# Nanobody variants against a PqqD family protein

Target, a PqqD family protein from Candidatus Methanodesulfokores washburnensis: MMRVKPKLREDHMQDALYIFDEETGYIFELNSTAALIWDMIKEGLSEEEIFKKLREIFGEDDSKIMSDLDNFIRKLLEYHLITKE

Starting nanobody (both chains are numbered sequentially): DVQLVESGGGLVHPGGSLRLSCAASGRTSSINAVGWFRQAPGKDREFVAAIVLRVSITYYADSVQGRFTISRDNDKNSVYLQMNSLKPEDTAVYYCAAMLPPSRLNDPEAYDYWGRGTQVTVSS

The two are predicted to dock like this:
């Protein structure tokens, strides 16, 4: 189960989502695909459910979708923007 | 390249106010954030405040929260630091700095371009 860090500031501008973590001082810029994944994590979807949704949206190349999703989740964990159990 | 010029420093009594300006020129469209830092004699540079230019995000050091306000004027490529309720410990050279890739707002090493600084002195 993945959970987003509480009290993050989020702001949308054009095709990007900005996330600011006041505890660390980091500002993150997420493109439209990353923002979509972020919203699905906030809705409580599992990594498997997110993968299936991304496959429906983008179609083929399961290995690329799976790799990109895994890399993004690892980055969110590295920066402590999410927790995973 | 980006050039930054600070202005508005000076001498003020405790409790007074000053407004610093940071004028940016050159390739300013690549700037993601502008920060203010300060350095007193014999001390390390200290984060004061930052503003993320593309969105309405501002961030302040605890020591200035509620007394200082960072703002911008897009028409003039300028960022301002309004400093109210000034204290002797606010005495320092104040530097503005520009961050190109988004990173940690309070880390001086995250900023790519720096102004030459303006002196602020708060004294009885």
């Amino acid at each position: 189960m993945m959970r987003v860090k509480p009290k993050l500031r989020e702001d949308h501008m054009q095709d990007a989502l900005y996330i600011f973590d006041e505890e660390t001082g980091y500002i993150f810029e997420l493109n439209s695909t990353a923002a979509l994944i972020w919203d699905m994590i906030k809705e409580g979807l599992s990594e498997e459910e997110i993968f299936k949704k991304l496959r429906e949206i983008f179609g083929e190349d399961d290995s690329k979708i799976m790799s990109d999703l895994d890399n993004f989740i690892r980055k969110l964990l590295e920066y402590h923007l999410i927790t995973k159990e | 390249d980006v050039q930054l010029v600070e202005s508005g420093g000076g001498l003020v009594h405790p409790g007074g106010s000053l407004r610093l300006s940071c004028a940016a020129s050159g390739r300013t469209s690549s700037i993601n954030a502008v920060g203010w830092f300060r350095q007193a004699p014999g001390k390390d540079r200290e984060f004061v405040a930052a503003i993320v230019l593309r969105v309405s995000i501002t961030y302040y050091a605890d020591s200035v929260q509620g007394r200082f306000t960072i703002s911008r004027d897009n028409d003039k490529n300028s960022v301002y630091l309004q400093m109210n309720s000034l204290k002797p410990e606010d005495t320092a050279v104040y530097y503005c700095a520009a961050m190109l890739p988004p990173s940690r707002l309070n880390d001086p090493e995250a900023y790519d371009y720096w102004g030459r600084g303006t002196q602020v002195t708060v004294s009885s």

All structures and binding outcomes here are computed, with no affinity measurements behind them.

## P101R

What happens when arginine replaces the starting nanobody's CDR3 proline 101?

Result: The variant is predicted to bind more tightly and becomes the baseline, the design to beat. Neither residue keeps steady contact with the target, so contacts leave the gain unexplained.

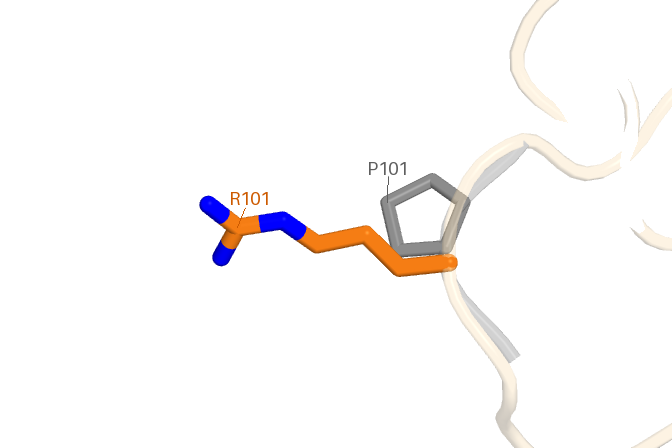
P101R, with no target residue near enough to draw; close-ups show old side chains gray, new ones orange and target residues blue. Each close-up shows one of several predicted models, with close polar atoms joined by dashes; the text follows the consensus of the predictions, so the two can differ.

## S103R

How does arginine fare at CDR3 position 103?

Result: It is predicted to bind more weakly, so serine stays. Both residues form a backbone-to-backbone hydrogen bond with target I27, and binder T58 gains a backbone bond to target R9. Arginine's side chain adds no contact and may simply be awkward to accommodate.

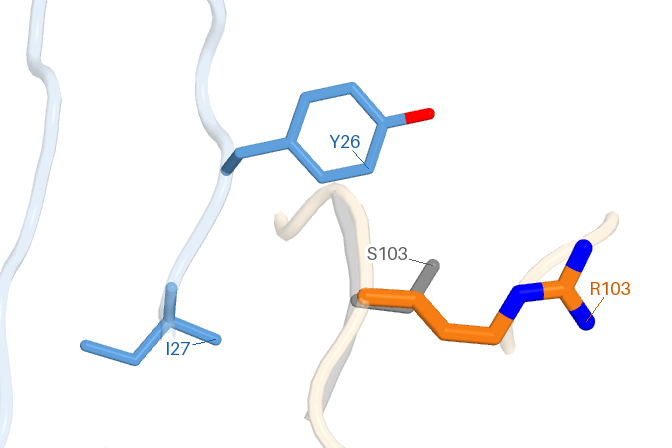
S103R beside target Y26 and I27.

## R54L and S56I

What follows from making these CDR2 residues hydrophobic?

Result: Predicted binding is much weaker, and both changes are dropped. In the baseline, R54 rests against target Y18 and forms a salt bridge with target E29, while S56's backbone bonds to target R9. Leucine cannot supply that bridge, but the variant has no reliable placement and neither change can be blamed alone.

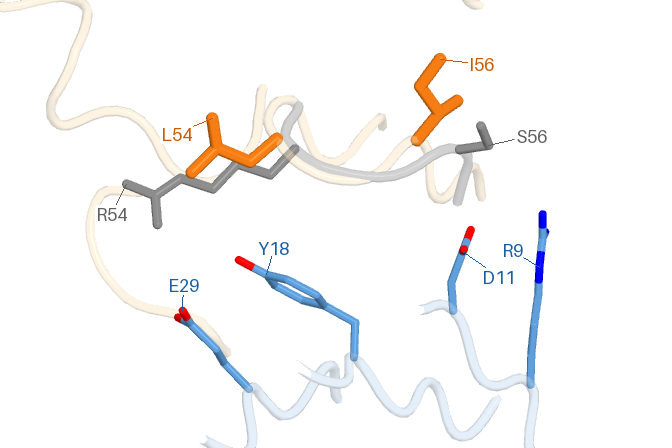
R54L and S56I overlaid on the baseline pose, with target R9, D11, Y18 and E29.

## Y59F and N106Y

What if CDR2 loses a hydroxyl while CDR3 gains a ring?

Result: The pair is predicted to bind far more weakly and is discarded. Binder Y59 lies against target F20, E22 and G25, hydrogen-bonding to E22's backbone; N106 only grazes target T24 and G25. Losing the hydroxyl or adding bulk could be responsible, but the variant's pose is too uncertain to tell.

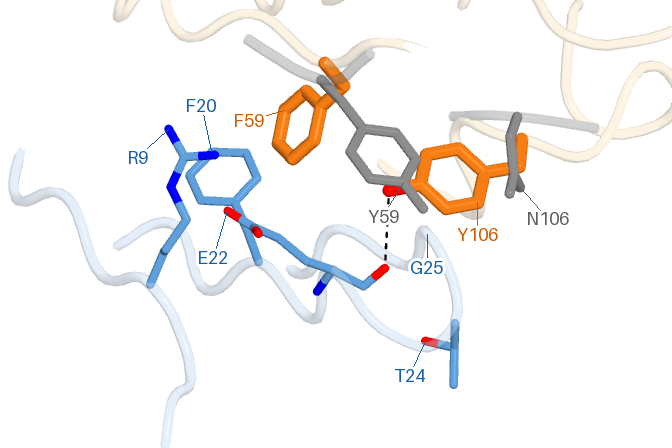
Y59F and N106Y near target F20, E22, T24 and G25.

## L105Y

How does tyrosine compare with leucine at CDR3 position 105?

Result: Much weaker binding is predicted, so leucine remains. L105 nestles against target F20 and I27, its backbone bonding to that of target G25. No dependable pose emerges with tyrosine, whose larger, polar-tipped ring may not fit this hydrophobic spot.

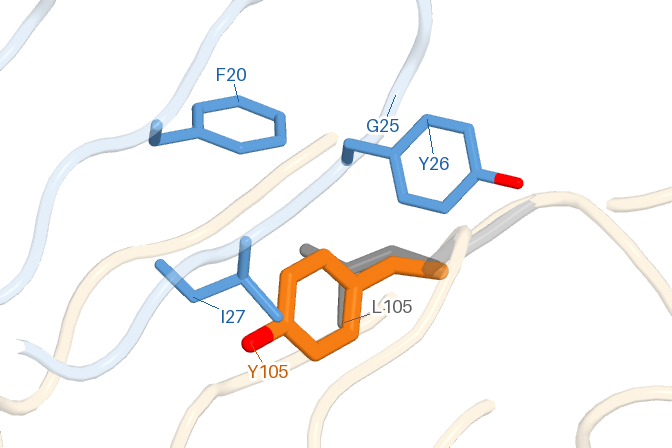
L105Y overlaid on the baseline pose, with target F20, G25, Y26 and I27.

## I57D

What does a negative charge do at CDR2 position 57?

Result: The variant is predicted to bind far more weakly and is set aside. Isoleucine contacts target R9, D11 and F20. Aspartate forms a salt bridge with R9 but leaves F20 and approaches the like-charged D11, which probably outweighs the bridge. Binder R54's bridge to target E29 and S56's bond to target R9 also disappear.

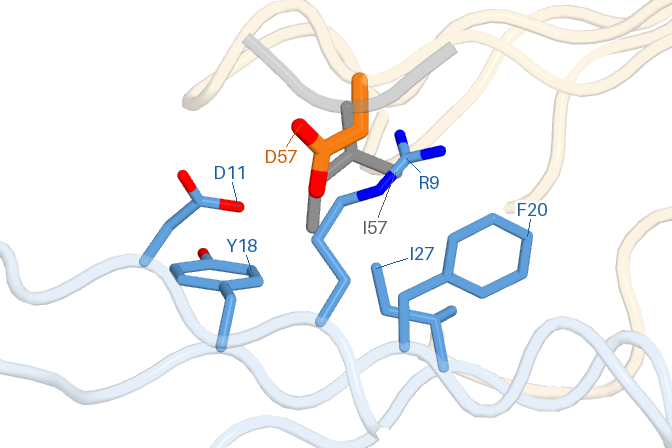
I57D among target R9, D11 and F20.

## N32D and V52Y

What comes of pairing a CDR1 aspartate with a CDR2 tyrosine?

Result: Together they weaken predicted binding, and neither is kept. N32 brushes target Y18 and E29, whereas D32 makes no lasting contact. Y52 touches target Y18 and I27 just as valine does. Binder R54 and S56 lose their links to target E29 and R9. Either change could be responsible.

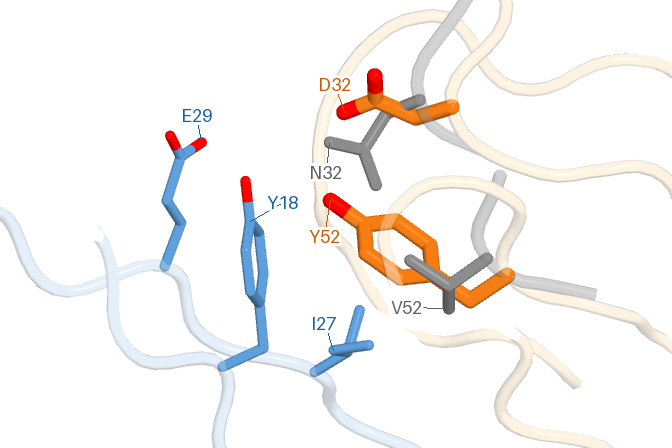
N32D and V52Y near target Y18, I27 and E29.

## N32L

How does leucine fare at CDR1 position 32?

Result: This variant is predicted to bind more tightly and becomes the baseline. Leucine turns asparagine's glancing contact into real packing against target Y18, plausibly because a hydrophobic side chain suits the ring. Meanwhile, the backbone bond to target R9 passes from binder S56 to T58.

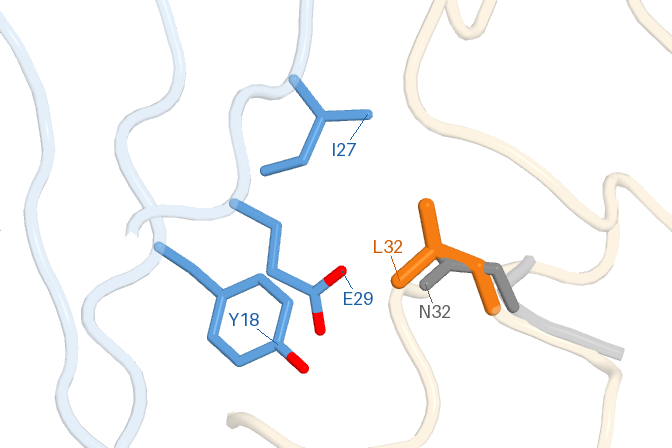
N32L beside target Y18, I27 and E29.

## S56N

What does asparagine do at CDR2 position 56?

Result: Predicted binding is about the same, and serine is retained. In this baseline, S56 bonds to target D11 through its backbone, and N56 does likewise, which may explain why the swap matters little.

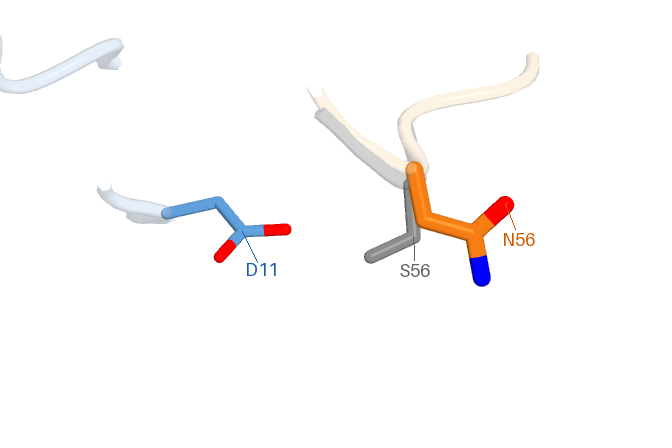
S56N next to target D11.

## Y59N

What happens with a smaller polar residue at CDR2 position 59?

Result: The nanobody is predicted to bind more weakly, so tyrosine stays. Asparagine still touches target F20 but loses the contact with target G25 and the hydrogen bond to target E22's backbone. It is probably too short to span this surface.

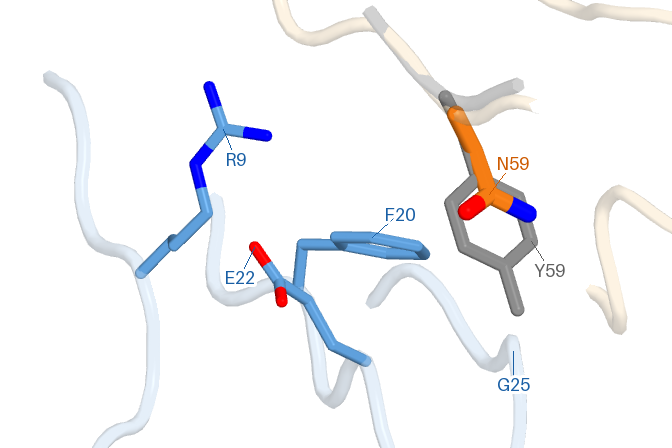
Y59N near target F20, E22 and G25.

## I57K

What does a positive charge do at CDR2 position 57?

Result: Predicted binding weakens sharply, and isoleucine is kept. I57 sits against target F20, while the lysine variant cannot be placed with confidence. With both charges faring poorly, this position appears to need hydrophobic packing.

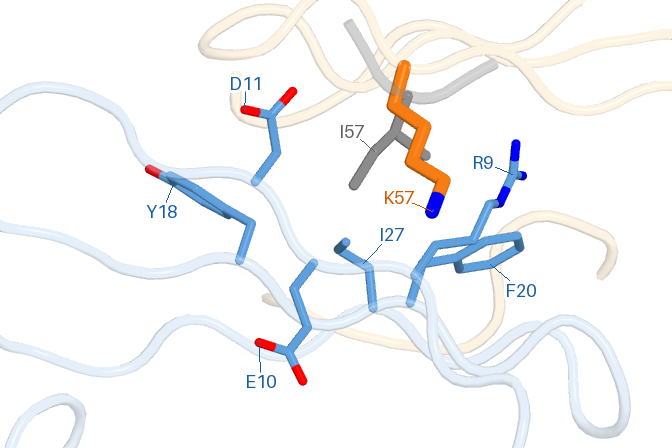
I57K overlaid on the baseline pose, with target R9, D11 and F20.

## P102D and S103G

What follows from putting aspartate and glycine side by side in CDR3?

Result: The pair is predicted to bind more tightly, giving a new baseline. P102 merely rests on target E29; D102 lies against target F28, hydrogen-bonds to E29's backbone and forms a salt bridge with target K75. G103 preserves the backbone bond to target I27.

Elsewhere, binder L32 reaches target E29, R54 bridges to target D15 and V55 meets target M13, while S56 and T58 lose their backbone bonds to the target. Aspartate's new links and glycine's flexibility could both contribute.

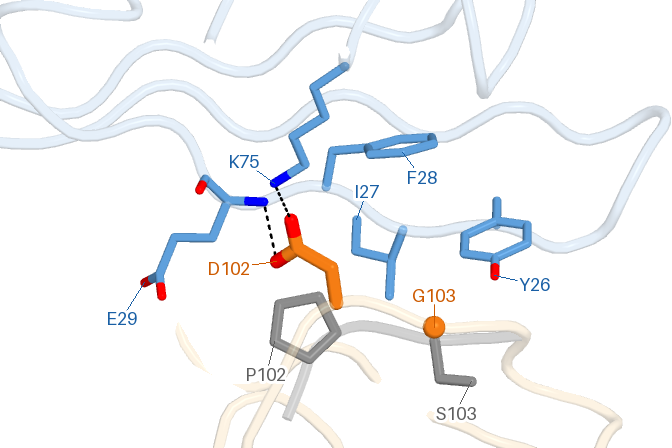
P102D and S103G with target I27, F28, E29 and K75.

## L32T

How does threonine compare with leucine at CDR1 position 32?

Result: Weaker binding is predicted, leaving leucine in place. Threonine touches target I27 and hydrogen-bonds to target E29 but gives up leucine's packing against target Y18. Binder R54 also loses its hydrogen bond to Y18. Covering that ring seems worth more than the new polar link.

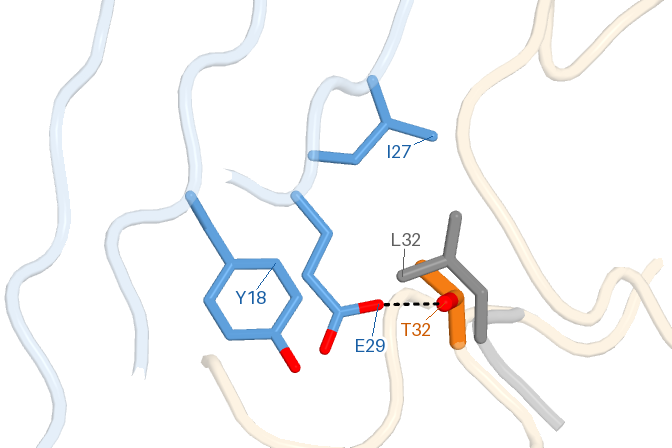
L32T beside target Y18, I27 and E29.

## D102F

What does phenylalanine do at CDR3 position 102?

Result: It is predicted to bind much more weakly, so aspartate stays. The ring contacts target F28 and Y79, but the K75 salt bridge and the bond to E29's backbone vanish, as does binder R54's bond to target Y18. The added packing, including binder L32 against target I27, apparently cannot compensate.

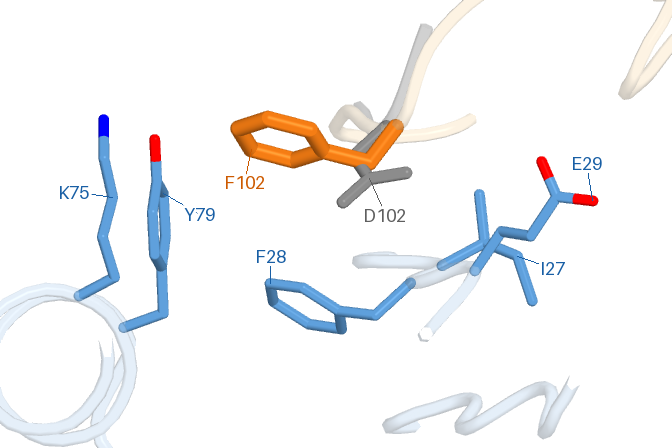
D102F among target F28, E29, K75 and Y79.

## V55R

How does arginine fare at CDR2 position 55?

Result: Predicted binding becomes far weaker, and valine is retained. Arginine keeps valine's contacts with target D11, M13 and Y18 and adds a salt bridge to D11, while binder L32 loses touch with target E29. These contacts do not readily explain so large a drop.

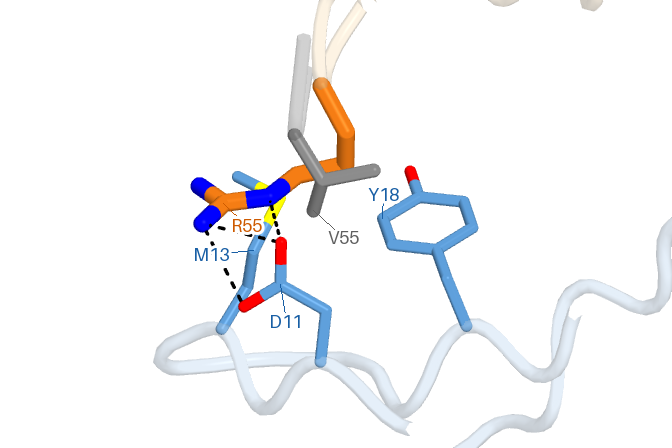
V55R with target D11, M13 and Y18.

## G103P and R104K

What if CDR3 takes a proline followed by lysine?

Result: This combination is predicted to bind far more weakly and is not adopted. P103 keeps the backbone bond to target I27 and adds contacts with target Y26 and Y79; K104 touches Y26 as arginine does. Binder I57 gains contact with target D11, but L32 leaves target E29 and R54 loses its bond to target Y18. Proline may strain the loop, though lysine's effect cannot be separated.

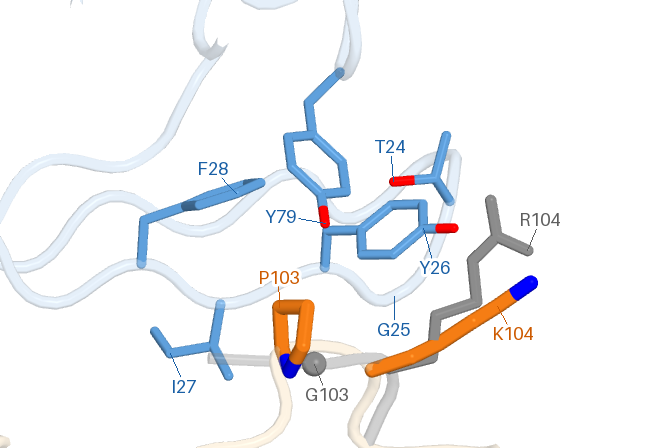
G103P and R104K near target Y26, I27 and Y79.

## D102W

How does tryptophan fare at CDR3 position 102?

Result: Much weaker binding is predicted, and aspartate remains. Tryptophan lies against target F28, K75 and Y79 without aspartate's salt bridge or its bond to target E29's backbone. As with phenylalanine, aromatic bulk seems a poor substitute for those polar links.

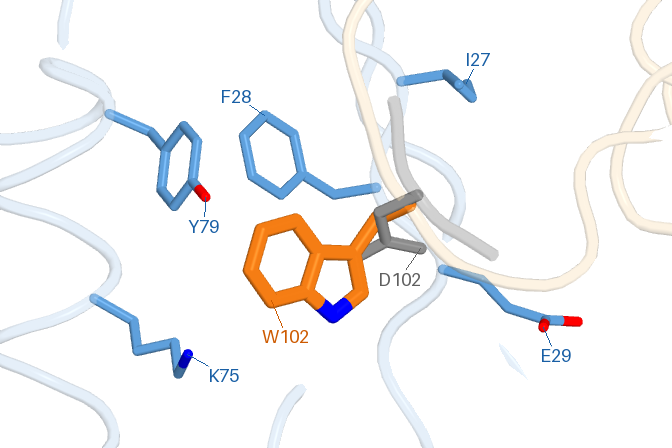
D102W among target F28, E29, K75 and Y79.

## The final design

The best design carries N32L, P101R, P102D and S103G. It is predicted to bind far more tightly than the starting nanobody, with moderate confidence in its modelled interface.

Final sequence: DVQLVESGGGLVHPGGSLRLSCAASGRTSSILAVGWFRQAPGKDREFVAAIVLRVSITYYADSVQGRFTISRDNDKNSVYLQMNSLKPEDTAVYYCAAMLRDGRLNDPEAYDYWGRGTQVTVSS

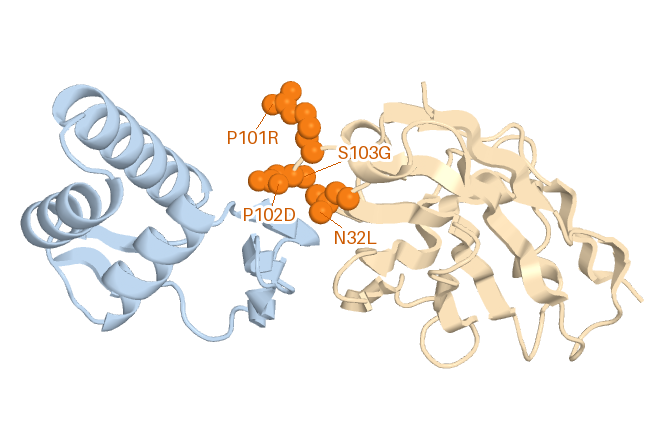
The final complex, with the target pale blue, the binder pale orange and changed side chains as orange spheres.

## What this target wants

The predictions favor hydrophobic cover for the target's strand surface: binder L32 and V55 on Y18, V52 and L105 on I27, and I57, Y59 and L105 on F20. Position 59 appears to need tyrosine's reach.

In CDR3, they favor backbone pairing from binder 103 and 105 to target I27 and G25, a small residue at 103, and aspartate at 102 facing target K75. Binder R104 rests on target Y26, and R54 links target D15 and Y18, though neither is tested alone. R101 is favored without any steady contact.

The predictions argue against charges at binder 57, arginine at 55 or 103, aromatic rings at 102, tyrosine at 105 and small polar residues at 32 or 59. A new salt bridge or hydrogen bond does not ensure tighter predicted binding, especially when hydrophobic packing is given up for it.